Nanobody mutations against a Bacillota iron chaperone

The starting design is a 120-residue nanobody that meets its target, an iron chaperone from Bacillota (possibly one domain of it), through CDR2 and CDR3. All structures and outcomes here come from computation, and no affinity has been measured.

Target sequence: METLEEFLVKMDNPDHRSRTREVLEWTEAAFPELEARIAWNQPVFTHHGTFIIGFSTSKKHLAAAPEPAGIDRFAGEITEAGYDYTKQLIRIPWGTPVDFSLLKKIIQFNIEDKADCETFWRK

Starting nanobody: QVQLQESGGGLVQPGGSLRLSCAASGLRVSYVDVSWYRQAPGKERELVATTERFSGKIQYADSVKGRFTISRDNAKNTVSLQMNSLKPEDTAVYYCNLLYRNLFVEVDYWGQGTQVTVSS

Folding the sequences together gives this model.
């Protein structure tokens, strides 16, 4: 089974790897109730079997994937943090600080909003 | 291109059985959530059965629970709905639905539907 460490060691850029490790380790520490796993070769965090947030990387950014509802709810704060977003992804450029206060709000929102969710994805 | 071909519908007497099948091409059924929906004339489309890829959780509409069984066959790349103890109320067009979703995309694929008629 692939692990978060296996994902991290496959990253070629050491600065991107260090940033991504910081975010993943922060997520585990801030939300110990979440279960970390690898899906689609990407880090994913679940709560009681439902998807909460995933992460991916590119040459330009670390991306957070909190489902469209998590983006829609916080669209103004995402823009104020200096990030753009798509329907699925928040894009955190490698040169821009990670707003951990914003990530905490998004993750907490998803945990609460999906408390009764019995499916992997929102319906 | 993803294509879905439903089969197995037809005319059956009350109390009879049918097995619906949905053959997929261009997409592996092991990578998706699978659902069967039905739509009777003049009614809204309703969920009949679903099986979730990640948890394997299976849910049935109350009206079919204990009579219908959803399954998938990864080797044949098909999904099935076994329908037993059929009632006139089960008369509808039945559709298979495959939901592919990951961090980047969400795509539903729908079959064209197969008619099930339970004569009274």
């Amino acid at each position: 089974m692939e692990t978060l460490e296996e994902f991290l060691v496959k990253m070629d850029n050491p600065d991107h790897r260090s940033r991504t490790r910081e975010v993943l380790e922060w997520t585990e520490a801030a939300f110990p109730e979440l279960e970390a796993r690898i899906a689609w070769n990407q880090p994913v965090f679940t709560h009681h079997g439902t998807f909460i947030i995933g992460f991916s990387t590119s040459k330009k950014h670390l991306a957070a994937a909190p489902e469209p509802a998590g983006i829609d709810r916080f669209a103004g704060e995402i823009t104020e943090a200096g990030y753009d977003y798509t329907k699925q992804l928040i894009r955190i450029p490698w040169g821009t600080p990670v707003d951990f206060s914003l990530l905490k709000k998004i993750i907490q929102f998803n945990i609460e909003d999906k408390a009764d969710c019995e499916t992997f994805w929102r319906k | 291109q993803v294509q879905l071909q439903e089969s197995g519908g037809g005319l059956v007497q009350p109390g009879g059985s049918l097995r619906l099948s949905c053959a997929a091409s261009g997409l592996r059924v092991s990578y998706v959530d699978v659902s069967w929906y039905r739509q009777a004339p003049g009614k809204e489309r309703e969920l009949v059965a679903t099986t979730e890829r990640f948890s394997g959780k299976i849910q049935y509409a109350d009206s079919v629970k204990g009579r219908f069984t959803i399954s998938r066959d990864n080797a044949k790349n098909t999904v099935s709905l076994q329908m037993n103890s059929l009632k006139p109320e089960d008369t509808a067009v039945y559709y298979c639905n495959l939901l592919y979703r990951n961090l980047f995309v969400e795509v539903d694929y729908w079959g064209q539907g197969t008619q099930v008629t339970v004569s009274s």

Numbering runs sequentially along each chain, without an antibody scheme. In CDR3, Leu103 sits among the target's Trp40, Gln42, Phe51, Gly54 and Ala65, while Arg101 pairs with target Glu67. In CDR2, Glu52 and Phe54 lie against target Phe120, and Lys57 pairs with target Glu118. All mutations are in the nanobody, each made on the baseline, the best design so far.

Mutant 1. Arg101→Ala + Phe104→Ala. Arg101 forms a salt bridge with target Glu67 and rests on Trp121; Phe104 covers target Ser56 and Leu89. Predicted affinity falls sharply, and the baseline stays. The nanobody has no reliable placement, and either truncation could be responsible.

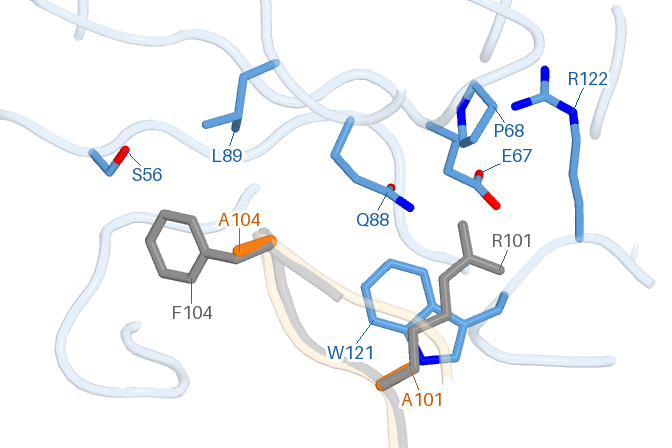
Arg101→Ala + Phe104→Ala overlaid on the earlier pose near target Ser56, Glu67, Leu89 and Trp121, with old side chains gray, new ones orange and target residues blue. In every panel, a dashed line is a polar contact in that particular model; the discussion ignores those that don't recur across predictions.

Mutant 2. Arg101→Ala alone removes the side chain that reaches target Glu67 and Trp121. This is predicted to be very damaging and is dropped. The pose becomes uncertain, suggesting that this baseline depends on the arginine's charge or reach.

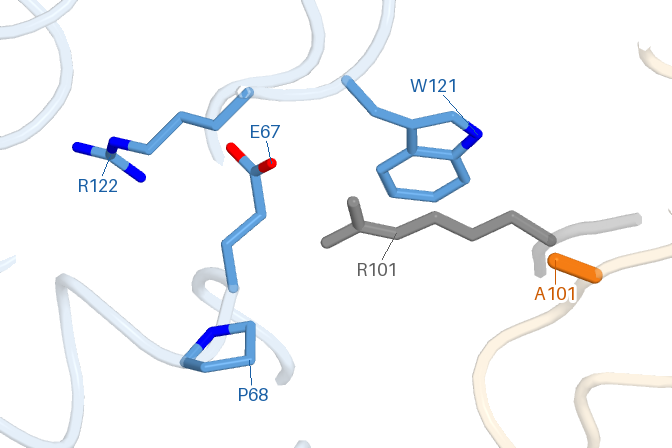
Arg101→Ala with target Glu67, Pro68, Trp121 and Arg122.

Mutant 3. Glu52→Arg + Leu103→Trp. Glu52 lies against target Thr119 and Phe120 and hydrogen-bonds to the latter's backbone; Leu103 fills the pocket beside target Trp40. The pair comes out far behind in the prediction and is discarded. No clear binding mode emerges. Charge reversal may break the hydrogen bond, or the indole may overfill the pocket.

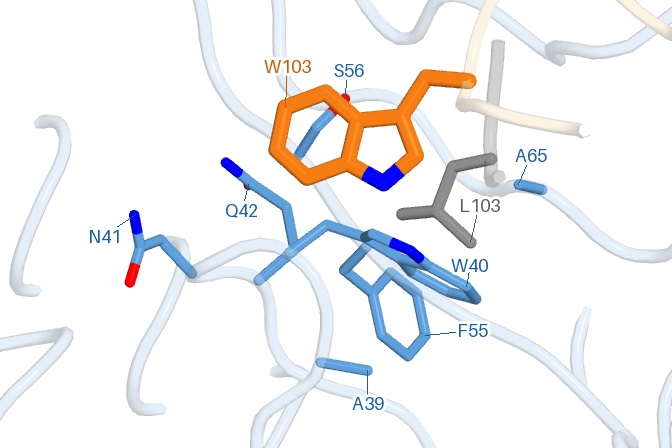
Leu103→Trp overlaid on the earlier pose near target Trp40, Gln42, Phe55 and Ala65.

Mutant 4. Asn102→Arg + Leu103→Gly. Both original residues touch target Trp40, with leucine reaching on to Phe51 and Ala65. The mutant is expected to be a much weaker binder and is set aside. Its position is unresolved. Glycine would leave the pocket empty, though the long arginine may also interfere.

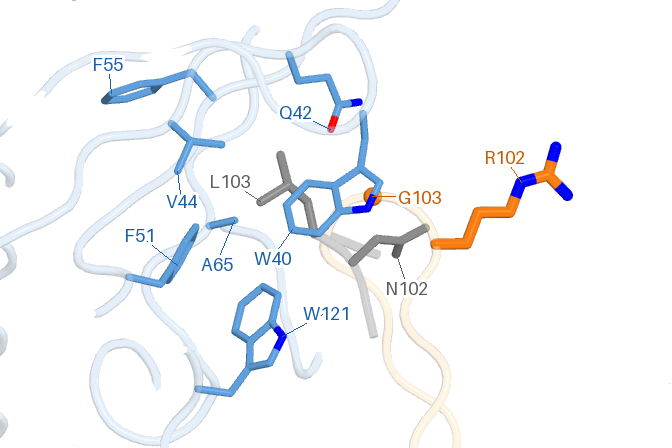
Asn102→Arg + Leu103→Gly with target Trp40, Gln42, Phe51 and Ala65.

Mutant 5. Arg53→Asn + Leu103→Phe. Arg53 only grazes target Trp40, whereas Leu103 is nestled against it. The combination is expected to hurt, so the baseline holds. No dependable pose is found. A rigid ring may fit the pocket less well than branched leucine, but its effect is not isolated.

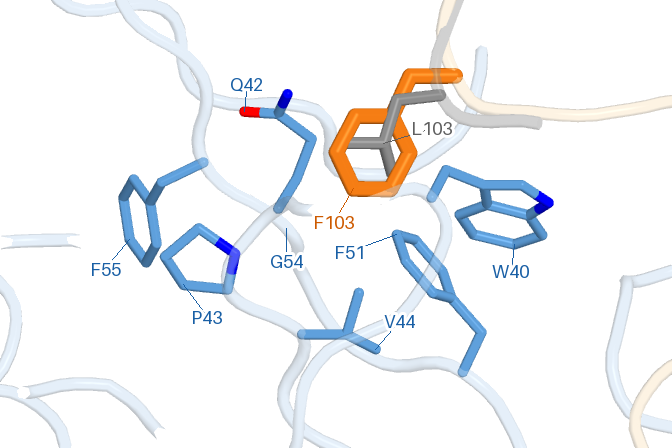
Leu103→Phe with target Trp40, Gln42, Phe51 and Gly54.

Mutant 6. Phe54→Val + Phe104→Ala. Phe54 leans on target Trp40 and Phe120, and Phe104 on target Ser56 and Leu89. Predicted affinity rises, making this the new baseline. Val54 keeps both aromatic partners and adds a backbone hydrogen bond to target Arg37. Ala104 retains target Leu89, and Leu103 now also reaches target Phe55. Smaller side chains may let the loops settle closer, though neither mutation can be credited alone.

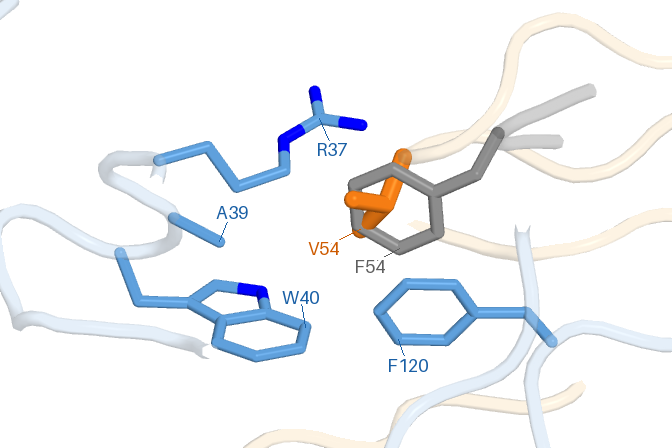
Phe54→Val with target Arg37, Ala39, Trp40 and Phe120.

Mutant 7. Arg101→Ala, now on the Val54 and Ala104 background, again takes away the partner of target Glu67 and Trp121. It comes out far behind in the prediction and is not kept. The complex is poorly defined, so the new contacts apparently cannot substitute for the arginine.

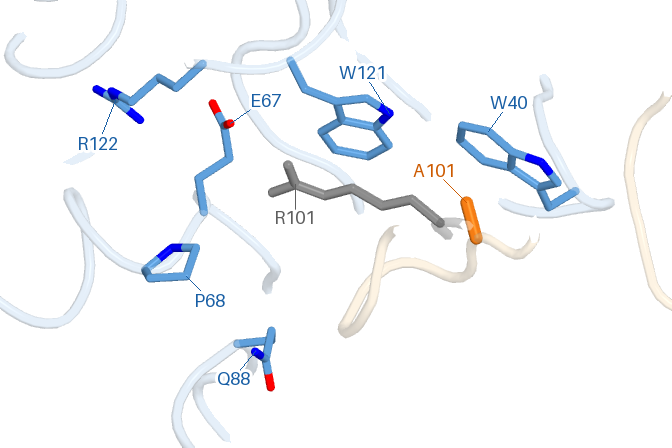
Arg101→Ala with target Glu67, Gln88 and Trp121.

Mutant 8. Glu106→Arg reverses the charge of a CDR3 residue that only brushes target Gln88. The change is predicted to be advantageous and joins the baseline. Arg106 itself makes just glancing contact with target Gln88 and Arg122. Elsewhere, Glu52 gains a hydrogen bond to the backbone of target Trp121 and a salt bridge with Lys123, and nanobody Gln59 meets target Glu118. The benefit may be indirect, through better seating against the target's C-terminal loop.

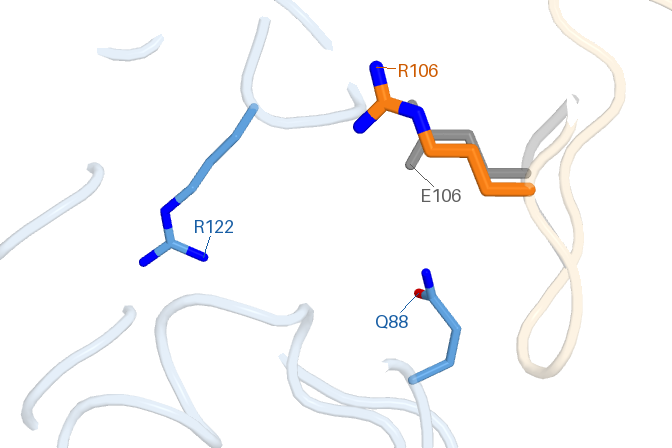
Glu106→Arg with target Gln88 and Arg122.

Mutant 9. Arg101→Tyr + Leu103→Thr. Arg101 now hydrogen-bonds to target Gln88 as well as contacting Glu67 and Trp121; Leu103 occupies its pocket. Predicted affinity falls steeply, and both are discarded. The docking is uncertain. Tyrosine cannot form the salt bridge, and threonine is probably too short and polar for the pocket.

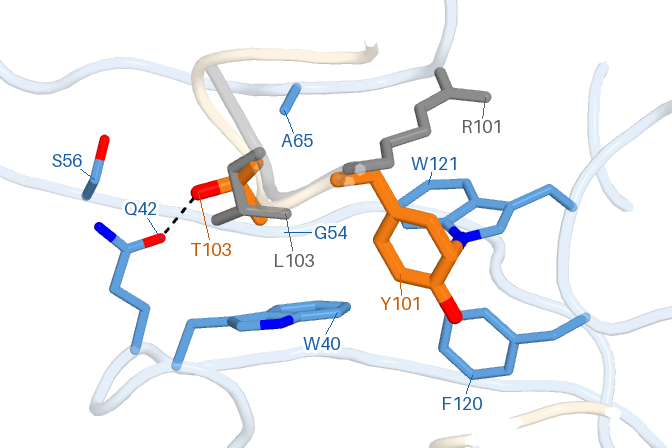
Arg101→Tyr + Leu103→Thr with target Trp40, Gln42, Ala65 and Trp121.

Mutant 10. Val32→Ala trims a CDR1 residue with no persistent target contact. The mutant is expected to be a weaker binder, and valine stays. Ala32 is also away from the target, yet Glu52 loses its links to target Trp121 and Lys123. Val32 may support the binding loops from within.

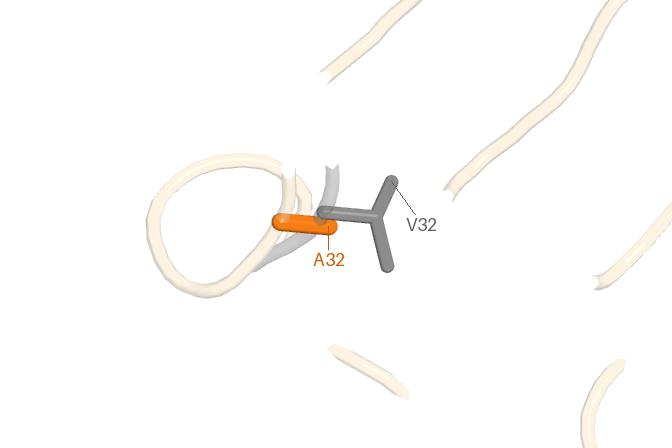
Val32→Ala, with no target residue close enough to draw.

Mutant 11. Arg101→Ala + Ala104→Pro. The arginine engages target Glu67, Gln88 and Trp121, and the alanine touches target Leu89. Together they are expected to hurt badly, leaving the baseline unchanged. No trustworthy pose remains. Proline could distort CDR3, but losing the arginine may be explanation enough.

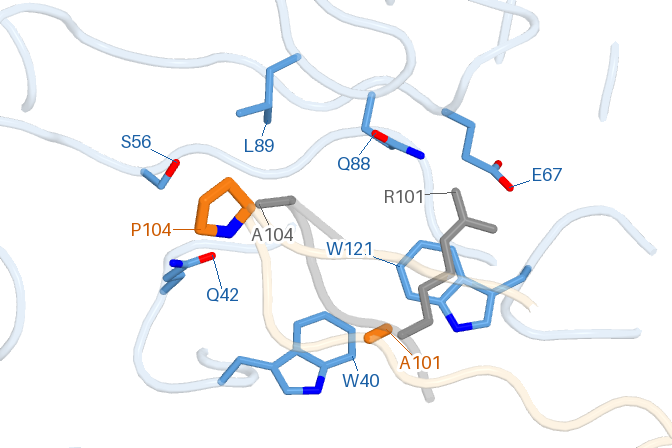
Arg101→Ala + Ala104→Pro with target Glu67, Gln88, Leu89 and Trp121.

Mutant 12. Val105→Tyr enlarges a CDR3 residue that skims target Gln88. It is predicted to be tolerated, with no real gain, and is not adopted. Tyrosine likewise only skims that glutamine, so the position probably faces mostly outward.

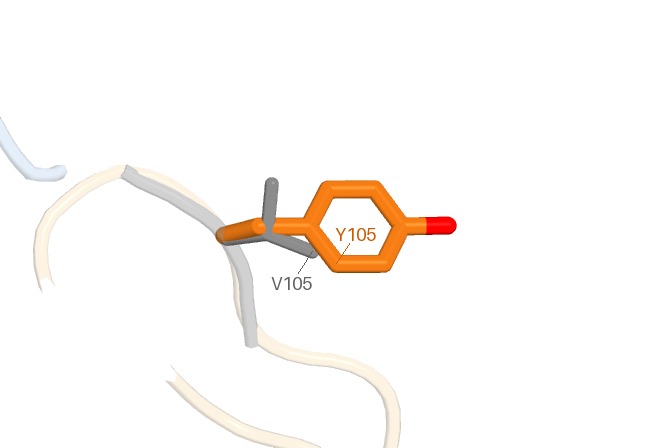
Val105→Tyr, with no target residue close enough to draw.

Mutant 13. Ser55→Thr + Arg101→Ala. Ser55 rests against target Phe120, and Arg101 engages target Glu67, Gln88 and Trp121. This pair comes out ahead in the prediction and becomes the baseline. Thr55 keeps target Phe120, and Ala101 keeps only Trp121. Nanobody Leu99 now joins it on that ring, and Arg106 hydrogen-bonds to the backbone of target Arg122, while Glu52 gives up target Trp121 and Lys123. The Glu67 salt bridge is thus dispensable in this setting. Thr55, Arg106 or both may provide support that the earlier Ala101 mutants could not muster.

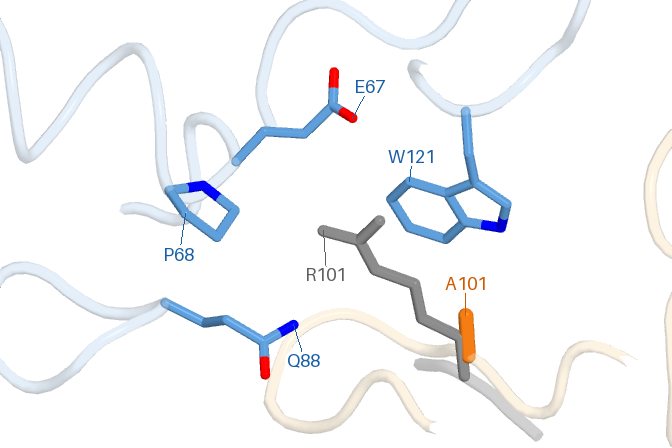
Arg101→Ala with target Glu67, Pro68, Gln88 and Trp121.

Mutant 14. Asn102→Asp + Val105→Ile. Asn102 lies against target Trp40, and Val105 is at the fringe near target Gln88. Predicted affinity is essentially unchanged, so the baseline stays. These conservative replacements keep the same partners. A new hydrogen bond from the Leu103 backbone to target Gln88 brings no evident advantage.

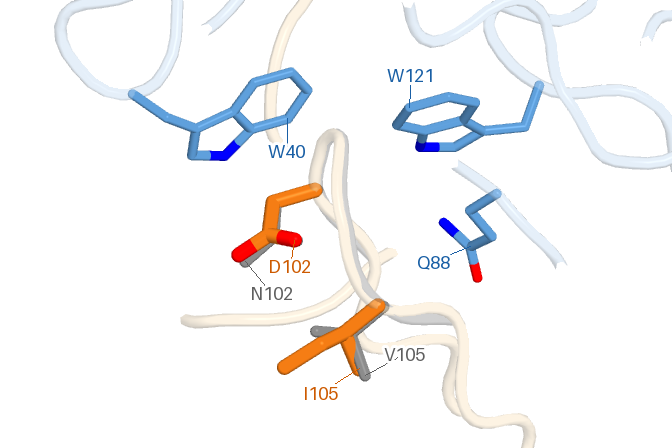
Asn102→Asp + Val105→Ile with target Trp40, Gln88 and Trp121.

Mutant 15. Val54→Leu + Leu103→Gly. Val54 contacts target Arg37, Trp40 and Phe120, and Leu103 fills the pocket. The mutant is predicted to be severely damaged and is dropped. Leu54 holds only target Phe120, and Gly103 makes just faint contacts. A new salt bridge from nanobody Asp33 to target Lys123 apparently cannot offset the looser fit on both sides of target Trp40.

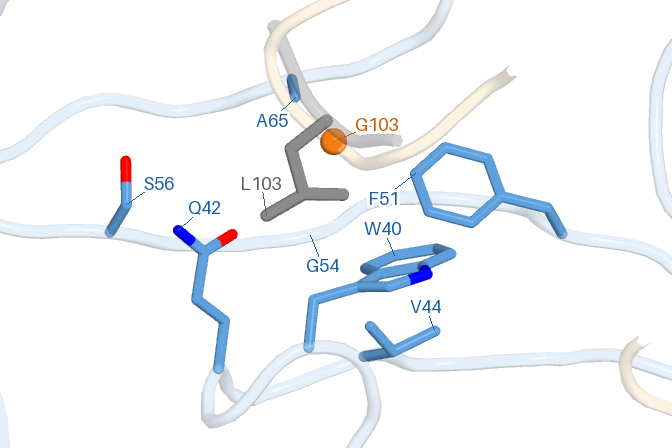
Leu103→Gly with target Trp40, Gln42, Phe51 and Ala65.

Mutant 16. Arg53→Leu + Lys57→Gly. Arg53 grazes target Trp40, and Lys57 by now only brushes target Glu118. The pair is expected to help and is carried forward. Neither new residue touches the target consistently, so contacts do not explain the gain. Reduced positive charge or a more relaxed CDR2 turn might contribute.

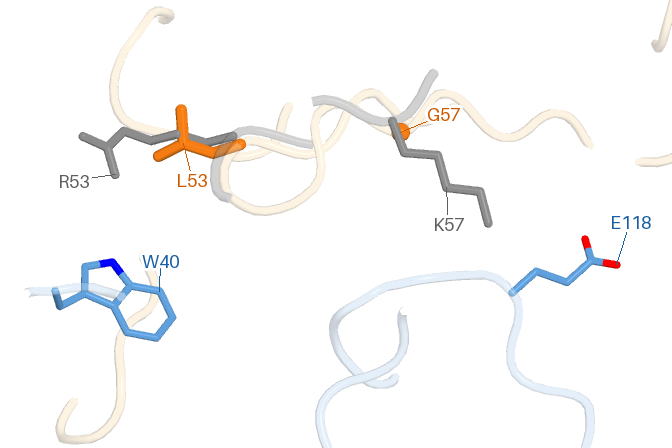
Arg53→Leu + Lys57→Gly with target Trp40 and Glu118.

Mutant 17. Thr55→Val + Ala104→Val. Thr55 rests against target Phe120, and Ala104 lightly touches target Gln88 and Leu89. Predicted affinity falls a long way, and neither is kept. Val55 still meets target Phe120 and Val104 presses on target Leu89, so the contacts give no clear cause. The lost hydroxyl at 55 or added branching at 104 could disturb a loop.

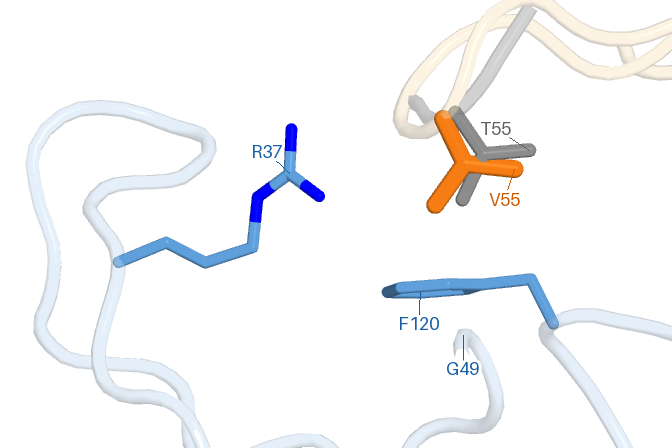
Thr55→Val with target Arg37, Gly49 and Phe120.

Mutant 18. Thr50→Ser + Val54→Thr. Thr50 sits at the edge of target Thr119 and Lys123. Val54 touches target Ala39, Trp40 and Phe120, and its backbone bonds to Arg37. The mutant comes out behind in the prediction, and the baseline stands. Ser50 keeps its light contacts, but Thr54 retains only target Phe120. A hydroxyl probably suits this nonpolar patch less well than a methyl, though the serine may share the blame.

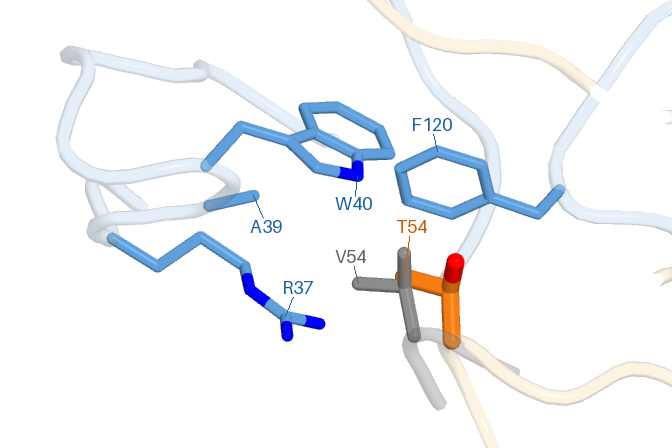
Val54→Thr with target Arg37, Ala39, Trp40 and Phe120.

The best design is mutant 16, with a confidently modelled interface and a predicted affinity far above the start. It carries Arg53→Leu + Phe54→Val + Ser55→Thr + Lys57→Gly + Arg101→Ala + Phe104→Ala + Glu106→Arg.

Final nanobody: QVQLQESGGGLVQPGGSLRLSCAASGLRVSYVDVSWYRQAPGKERELVATTELVTGGIQYADSVKGRFTISRDNAKNTVSLQMNSLKPEDTAVYYCNLLYANLAVRVDYWGQGTQVTVSS

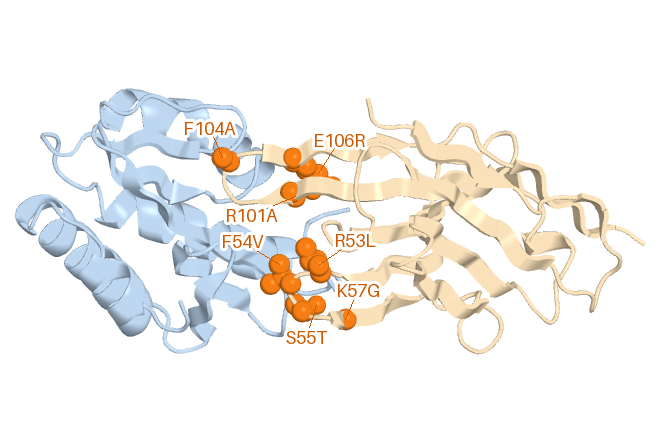
The final complex, with the target pale blue, the nanobody pale orange and side chains that differ from the start as orange spheres.

The predictions favor compact, nonpolar side chains around the target's Trp40, Phe120 and Trp121. Leucine at nanobody position 103 fills the pocket formed by target Trp40, Gln42, Phe51, Gly54, Phe55 and Ala65, with Asn or Asp beside it at 102. Valine at 54 spans target Trp40 and Phe120 and lets its backbone reach Arg37. Along the target's C-terminal loop, the favored nanobody residues are Glu52 and Arg106 for backbone hydrogen bonds, Thr55 against Phe120, Gln59 against Glu118 and Thr119, and Leu99 and Ala101 against Trp121. Position 105 is permissive, and 53 and 57 need no direct contact.

The predictions argue against trimming Val32, or removing Arg101 without Thr55 and Arg106 in place. They also disfavor replacing Leu103, putting leucine or threonine at 54, and placing valine at both 55 and 104, although all of these were tried only in paired mutations.